Designing a minibinder for a DUF3168 domain-containing protein

The starting design is a 74-residue minibinder that rests two helices against the strands and loops of a DUF3168 domain-containing protein from Pseudomonadota. All structures and binding effects described here are computed, and none has been measured.

Target sequence: MTLEVALTARASADVQLTDAIGAAGGWTRRLTGLPEITFQTVADPRPEHFKGFQPRQTTVQVDVWAATAGEAAALRERCIATFIKADVVEGVRFQRAVIANVRAGAEPEQSGEPQRFREEIARESIDIIFTHTPA

Starting binder sequence: SSKRYVSEKTFKKMMDLMDDVLEELEARGVPPSAELFQAAFNALREVYLAMEENGEKMSVEEIKQAAIDIVLAQ

Structure prediction before any mutation:
């Protein structure tokens, strides 16, 4: 199973998160409407000096999208609470994650999204380092 | 250079201990980070490799403490 499938499953299983956004969130692209989250892999290095079994550390950017800055901040905190936990899901073992960065007030995004999403969208970006191994 | 790695069975034991080691380090004032994870993983690997080389058995707590000591010595 891939990291993407496992993270999507973690989001889907968290009732507090899904109560807020209605769905598990999309990869690289918004799927539904506000509020929502999206995922994007931004770093997935491989240590060249290790042989044999080793954990992977993948940095995923989680974007939260909401109608207001207050809603975006609340959703950011829900995402951190959801994803920081250790877990075993879809054949992936997750250690406790590291929150590497949080950026609020990202620049307005130019996209093909309907006008109602573009003009009033609050966005926060969370860089999360997932340490994971096959379960 | 040399093939310094542990078996899959030992690797899984190390990963079972990782959260405990990181929790103890955090309790001692070392916040979690990707660098700390890597240091703790390397320390646990060194402890297990030394046990195999020496034919020694250590308790889970002794293994954890040895790895913590290695990390804190850095």
């Amino acid at each position: 199973m891939t990291l993407e499938v496992a993270l999507t499953a973690r989001a889907s299983a968290d009732v507090q998160l899904t109560d807020a956004i209605g769905a598990a969130g999309g990869w690289t692209r918004r799927l539904t409407g506000l509020p929502e989250i999206t995922f994007q892999t931004v770093a997935d290095p491989r240590p060249e000096h290790f042989k044999g079994f080793q954990p992977r550390q993948t940095t995923v950017q989680v974007d939260v999208w909401a109608a207001t800055a207050g809603e975006a901040a609340a959703l950011r905190e829900r995402c951190i609470a959801t994803f920081i936990k250790a877990d075993v899901v879809e054949g992936v073992r997750f250690q406790r994650a590291v929150i590497a960065n949080v950026r609020a007030g990202a620049e307005p995004e130019q996209s093909g999204e309907p006008q109602r999403f573009r003009e009033e969208i609050a966005r926060e970006s969370i860089d999360i380092i997932f340490t994971h191994t096959p379960a | 250079s040399s093939k310094r790695y542990v078996s899959e069975k030992t690797f899984k034991k190390m990963m079972d201990l990782m959260d405990d080691v990181l929790e103890e380090l955090e309790a001692r004032g070392v916040p979690p980070s990707a660098e700390l994870f890597q240091a703790a993983f390397n320390a646990l690997r060194e402890v297990y490799l030394a046990m195999e080389e020496n034919g020694e058995k250590m308790s889970v707590e002794e293994i954890k403490q040895a790895a913590i000591d290695i990390v804190l010595a850095q």

On the binder's first helix, E8 lies against target F53, F11 against target F53, Q54, P55 and T133, M15 against target Q95 and T133, and D19 against target Q95. Binder D16 and E26 form salt bridges with target R93 and R96, respectively. From the second helix, F37 meets target P55, Q95 and T131, and F41 meets target P55. Binder Y5, in a loop, rests on target G52.

Each variant carries mutations in the binder and is compared with the baseline, the best design up to that point.

1. What does R45F do? It is disfavored by the calculation. Binder R45, on the second helix, has no steady contact with the target, yet with phenylalanine there the binder cannot be placed reliably. The contacts do not explain the loss.

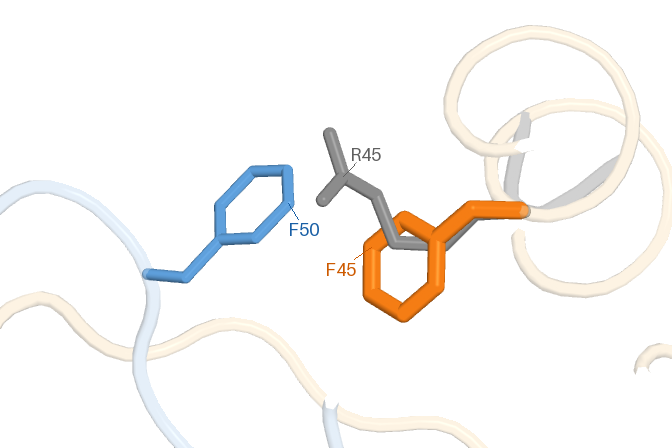
R45F is overlaid on the baseline pose near target F50, with the old side chain gray, the new one orange and target residues blue. Here and below, any dashes link polar atoms that lie close in one sampled model; a bond that most other predictions lack is treated as absent in the text.

2. How does V6L+F41M fare? The calculation disfavors the pair. Binder V6, in a loop, only grazes target F53, while F41 lies on target P55; the variant has no dependable pose. Aromatic rings stack well on proline, so losing this one may matter, but the two mutations cannot be judged separately.

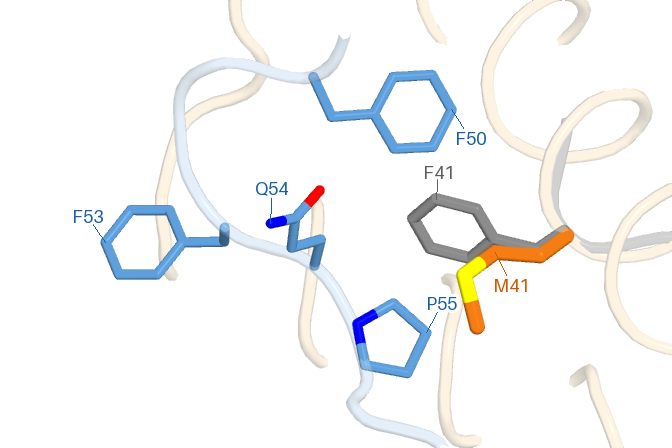
F41M is overlaid on the baseline pose with target F50, F53, Q54 and P55.

3. What happens with R45L? This variant is disfavored, and its position on the target is uncertain. Two different hydrophobic replacements have now fared worse than arginine. Perhaps the site prefers a charged or polar side chain, although no contact shows why.

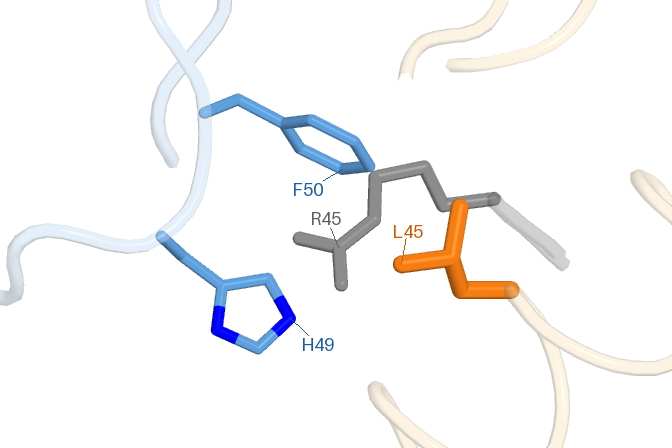
R45L is shown with target H49 and F50.

4. What is the effect of E8Y+M15Y? Together they are disfavored. In the baseline, binder E8 lies on target F53 and M15 on target Q95 and T133. With two tyrosines, no convincing arrangement emerges. Rigid rings may fit poorly where flexible chains sat, though either mutation could be responsible.

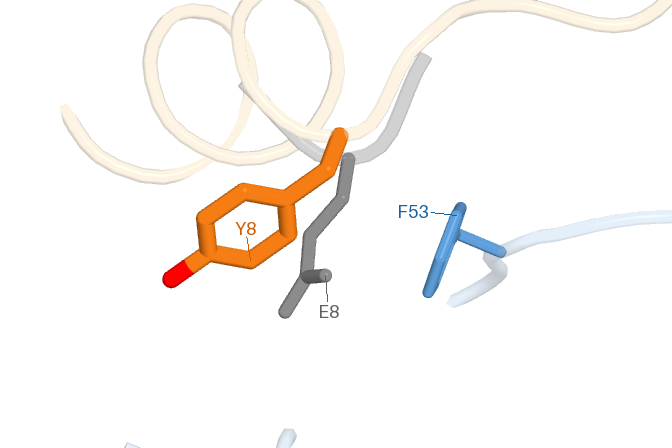
E8Y is overlaid on the baseline pose beside target F53.

5. How does S33T+R45L compare? The baseline is favored over it. Binder S33, in the loop before the second helix, just brushes target V98, and the variant yields no trustworthy pose. R45L was already disfavored alone, so this says little about threonine except that it brings no rescue.

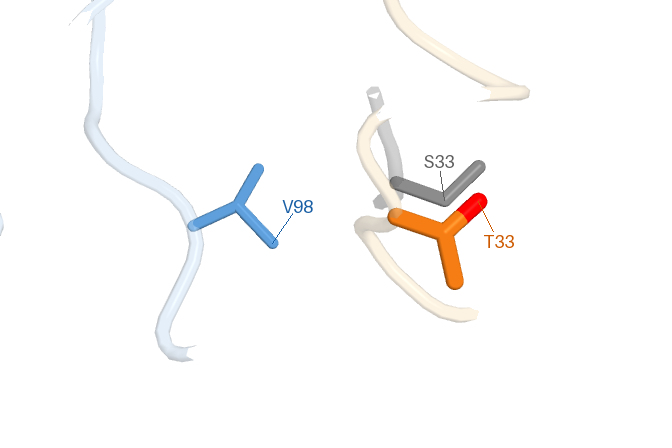
S33T is shown beside target V98.

6. What follows from F11L? Leucine is disfavored by the calculation. Binder F11 spans target F53, Q54, P55 and T133, and without it the docking becomes uncertain. Leucine is still hydrophobic, which suggests that this patch needs the breadth or flatness of the ring.

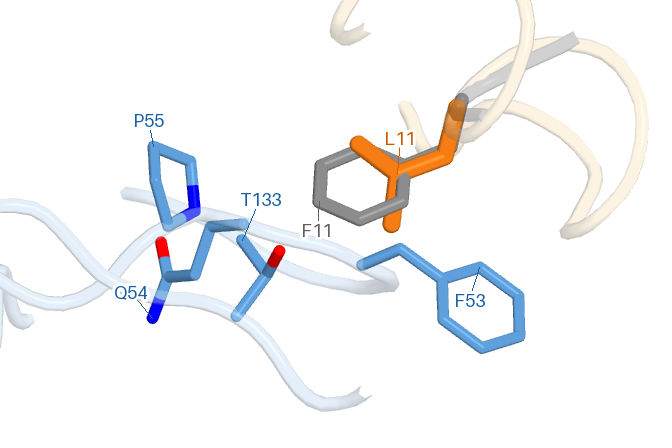
F11L is overlaid on the baseline pose with target F53, Q54, P55 and T133.

7. What does A34P+N42L do? The combination is disfavored and leaves the complex poorly defined. On the binder's second helix, A34 lightly touches target Q57 and I129, while N42 has no lasting target contact. Proline restricts the backbone and removes its amide hydrogen, a possible cost that cannot be separated from the effect of leucine.

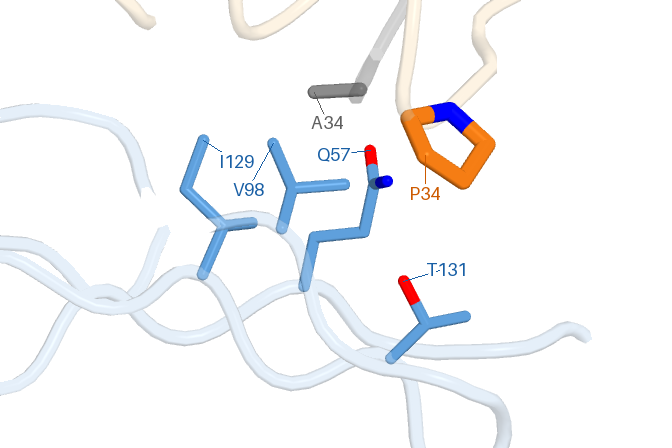
A34P is shown with target Q57, V98, I129 and T131.

8. How does Y5K+S33G fare? The calculation disfavors it. Binder Y5 covers target G52 and S33 skims target V98, but the variant finds no reliable placement. Glycine leaves the target backbone open for a flat ring to lie on, which lysine may imitate poorly. A looser binder loop at G33 could also contribute.

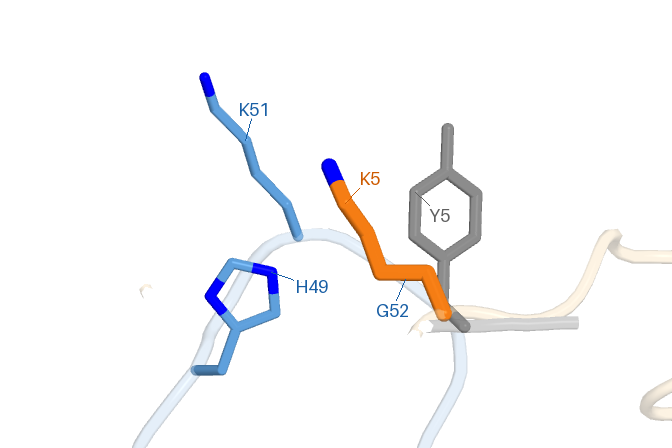
Y5K is shown with target H49, K51 and G52.

9. What comes of M15R+E26D? These mutations are jointly disfavored, with no clear pose to inspect. Binder M15 lay on target Q95 and T133, and E26 paired with target R96. The new arginine may be repelled by nearby target R93, or the shorter aspartate may struggle to reach its partner.

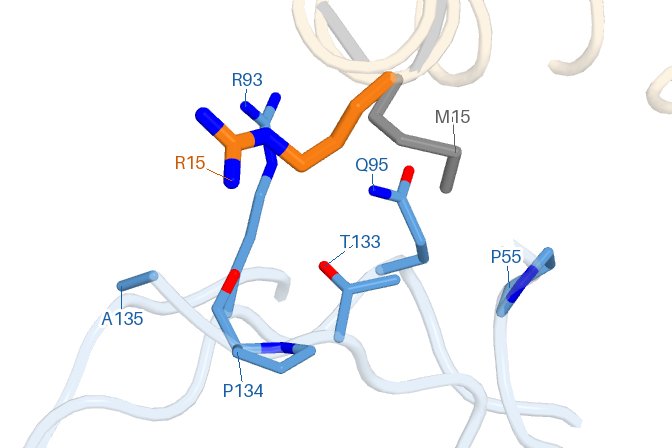
M15R is overlaid on the baseline pose with target P55, R93, Q95, T133, P134 and A135.

10. What happens with F11E? Glutamate is disfavored, and the binder's placement is again doubtful. A charge replaces the ring that covered target F53, Q54, P55 and T133. Taken with F11L, this suggests that the patch prefers a large aromatic surface.

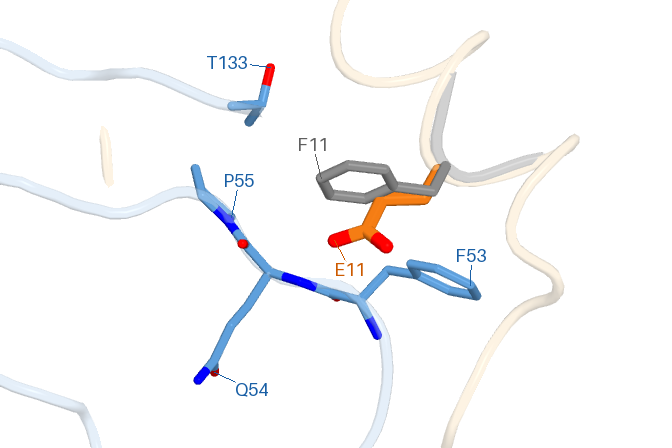
F11E is overlaid on the baseline pose with target F53, Q54, P55 and T133.

11. What is the effect of E8Q? The calculation disfavors it and gives no firm pose. Glutamine nearly matches glutamate in shape, so the negative charge may matter, which would also fit the variant containing E8Y. The contact between binder E8 and target F53 does not by itself explain this.

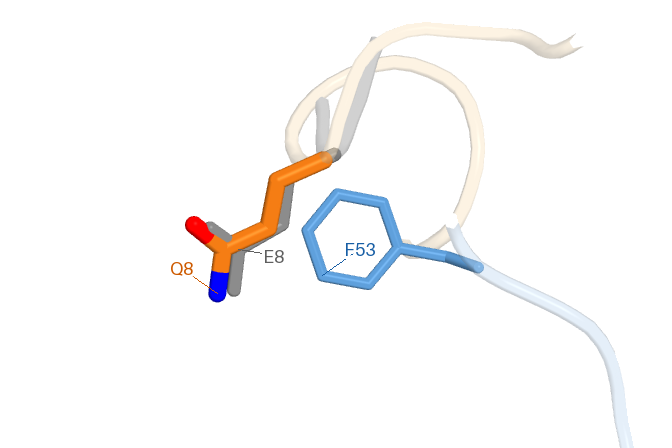
E8Q is shown beside target F53.

12. How does E23D+F37M compare? It is strongly favored by the calculation and becomes the baseline. On the binder's first helix, E23 hardly reached target R96, whereas D23 forms a salt bridge with it. Binder M37 keeps the old contact with target T131 but trades target P55 and Q95 for R96 and V98. Elsewhere, binder D19 gains a hydrogen bond to target Q95, and binder L22 settles against target R96. A shorter acid and a flexible methionine may let the helices sit better around this arginine, but neither mutation can be credited alone.

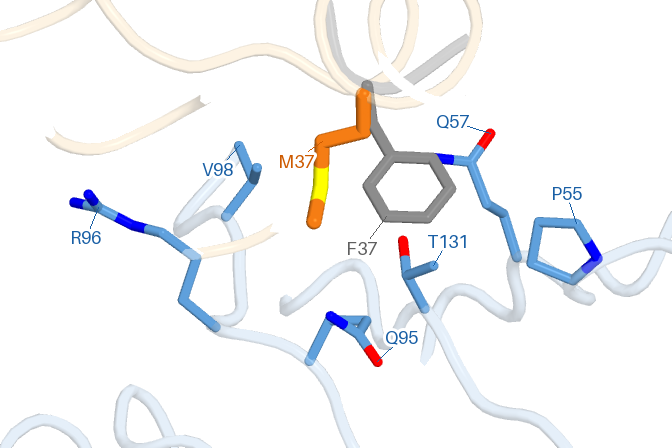
F37M is shown with target P55, Q57, Q95, R96, V98 and T131.

13. What does L22K do? It is strongly disfavored relative to the new baseline. Binder L22, on the first helix, lies against target R96, and with lysine the pose can no longer be trusted. Replacing a nonpolar contact with a positive charge beside that arginine probably causes repulsion.

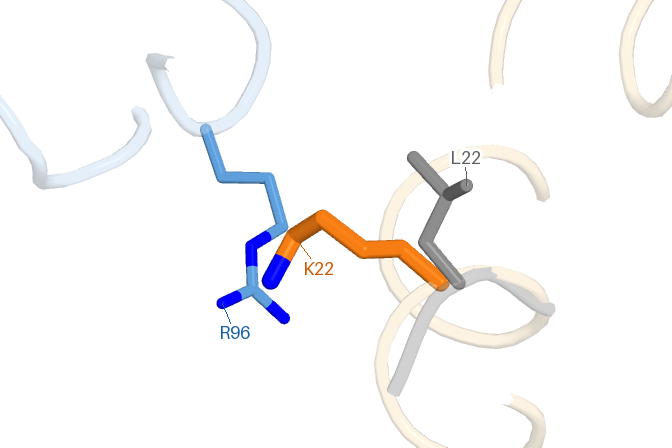
L22K is overlaid on the baseline pose beside target R96.

14. What follows from T10V? The calculation is essentially indifferent, and the baseline keeps T10. Neither threonine nor the similarly shaped valine makes steady target contact from this first-helix position, so the hydroxyl seems to matter little.

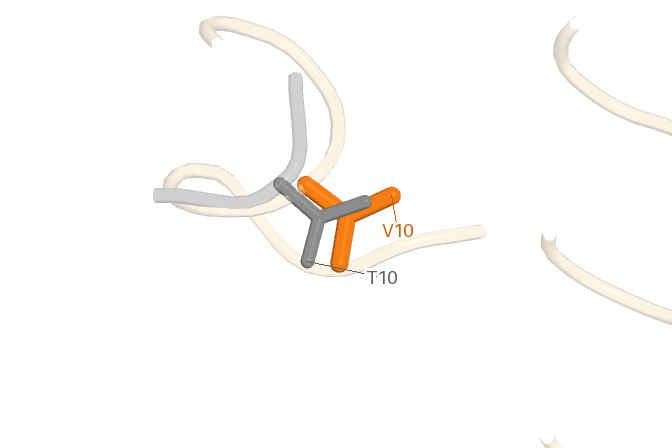
T10V is shown with no target residue near enough to be drawn.

15. How does Y5Q+D16E fare? The calculation strongly disfavors it and cannot settle on a pose. In the baseline, binder Y5 lies on target K51 and G52, and D16 pairs with target R93. Losing the ring may hurt, as may lengthening the acid. Both variants lacking Y5 fare worse, but each carries a second mutation.

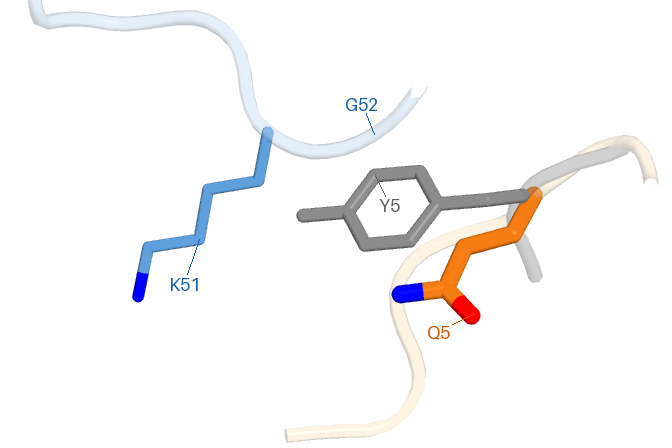
Y5Q is overlaid on the baseline pose with target K51 and G52.

16. What happens with L22V? Valine is strongly favored and joins the baseline. Binder V22 lies against target R96, as leucine did, and binder M18 gains a contact with target Q95. A smaller nonpolar side chain may let the helix nestle closer, without the charge that lysine brought.

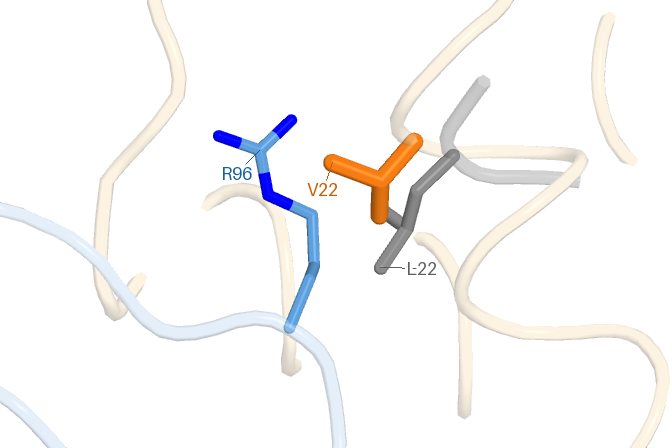
L22V is shown beside target R96.

The best design overall is L22V+E23D+F37M. It is strongly favored over the starting design, and its interface is predicted with confidence.

Final binder sequence: SSKRYVSEKTFKKMMDLMDDVVDELEARGVPPSAELMQAAFNALREVYLAMEENGEKMSVEEIKQAAIDIVLAQ

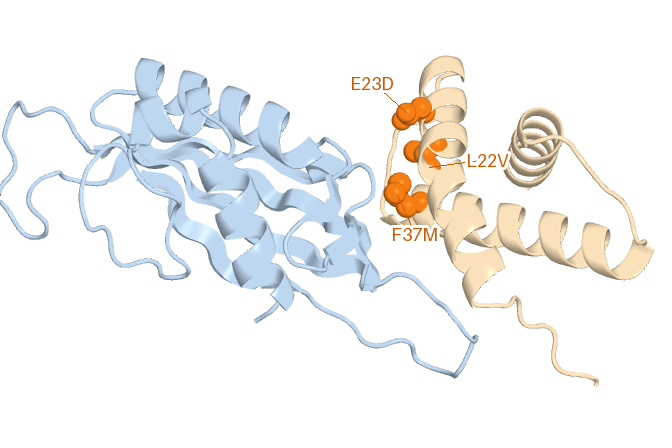
The final complex shows the target in pale blue and the binder in pale orange, with side chains that differ from the start as orange spheres.

The predictions favor a binder that surrounds target R96 with both acidic and nonpolar side chains. Binder D23 and E26 supply salt bridges, while V22, P32 and M37 lie against the arginine, with small, uncharged valine the best residue tried at position 22. Binder D19 hydrogen-bonds to target Q95 and the R96 backbone, M15 and M18 rest on target Q95, and D16 pairs with target R93.

Along the target loop from F50 to P55, the predictions favor keeping the binder's aromatic residues. The evidence is clearest for F11; Y5 and F41 were changed only in pairs. They also favor retaining binder E8 and R45, for reasons the contacts leave open. The changes to avoid are a positive charge at binder position 22, a smaller or charged residue at 11, loss of the acid at 8, and a hydrophobic replacement at 45.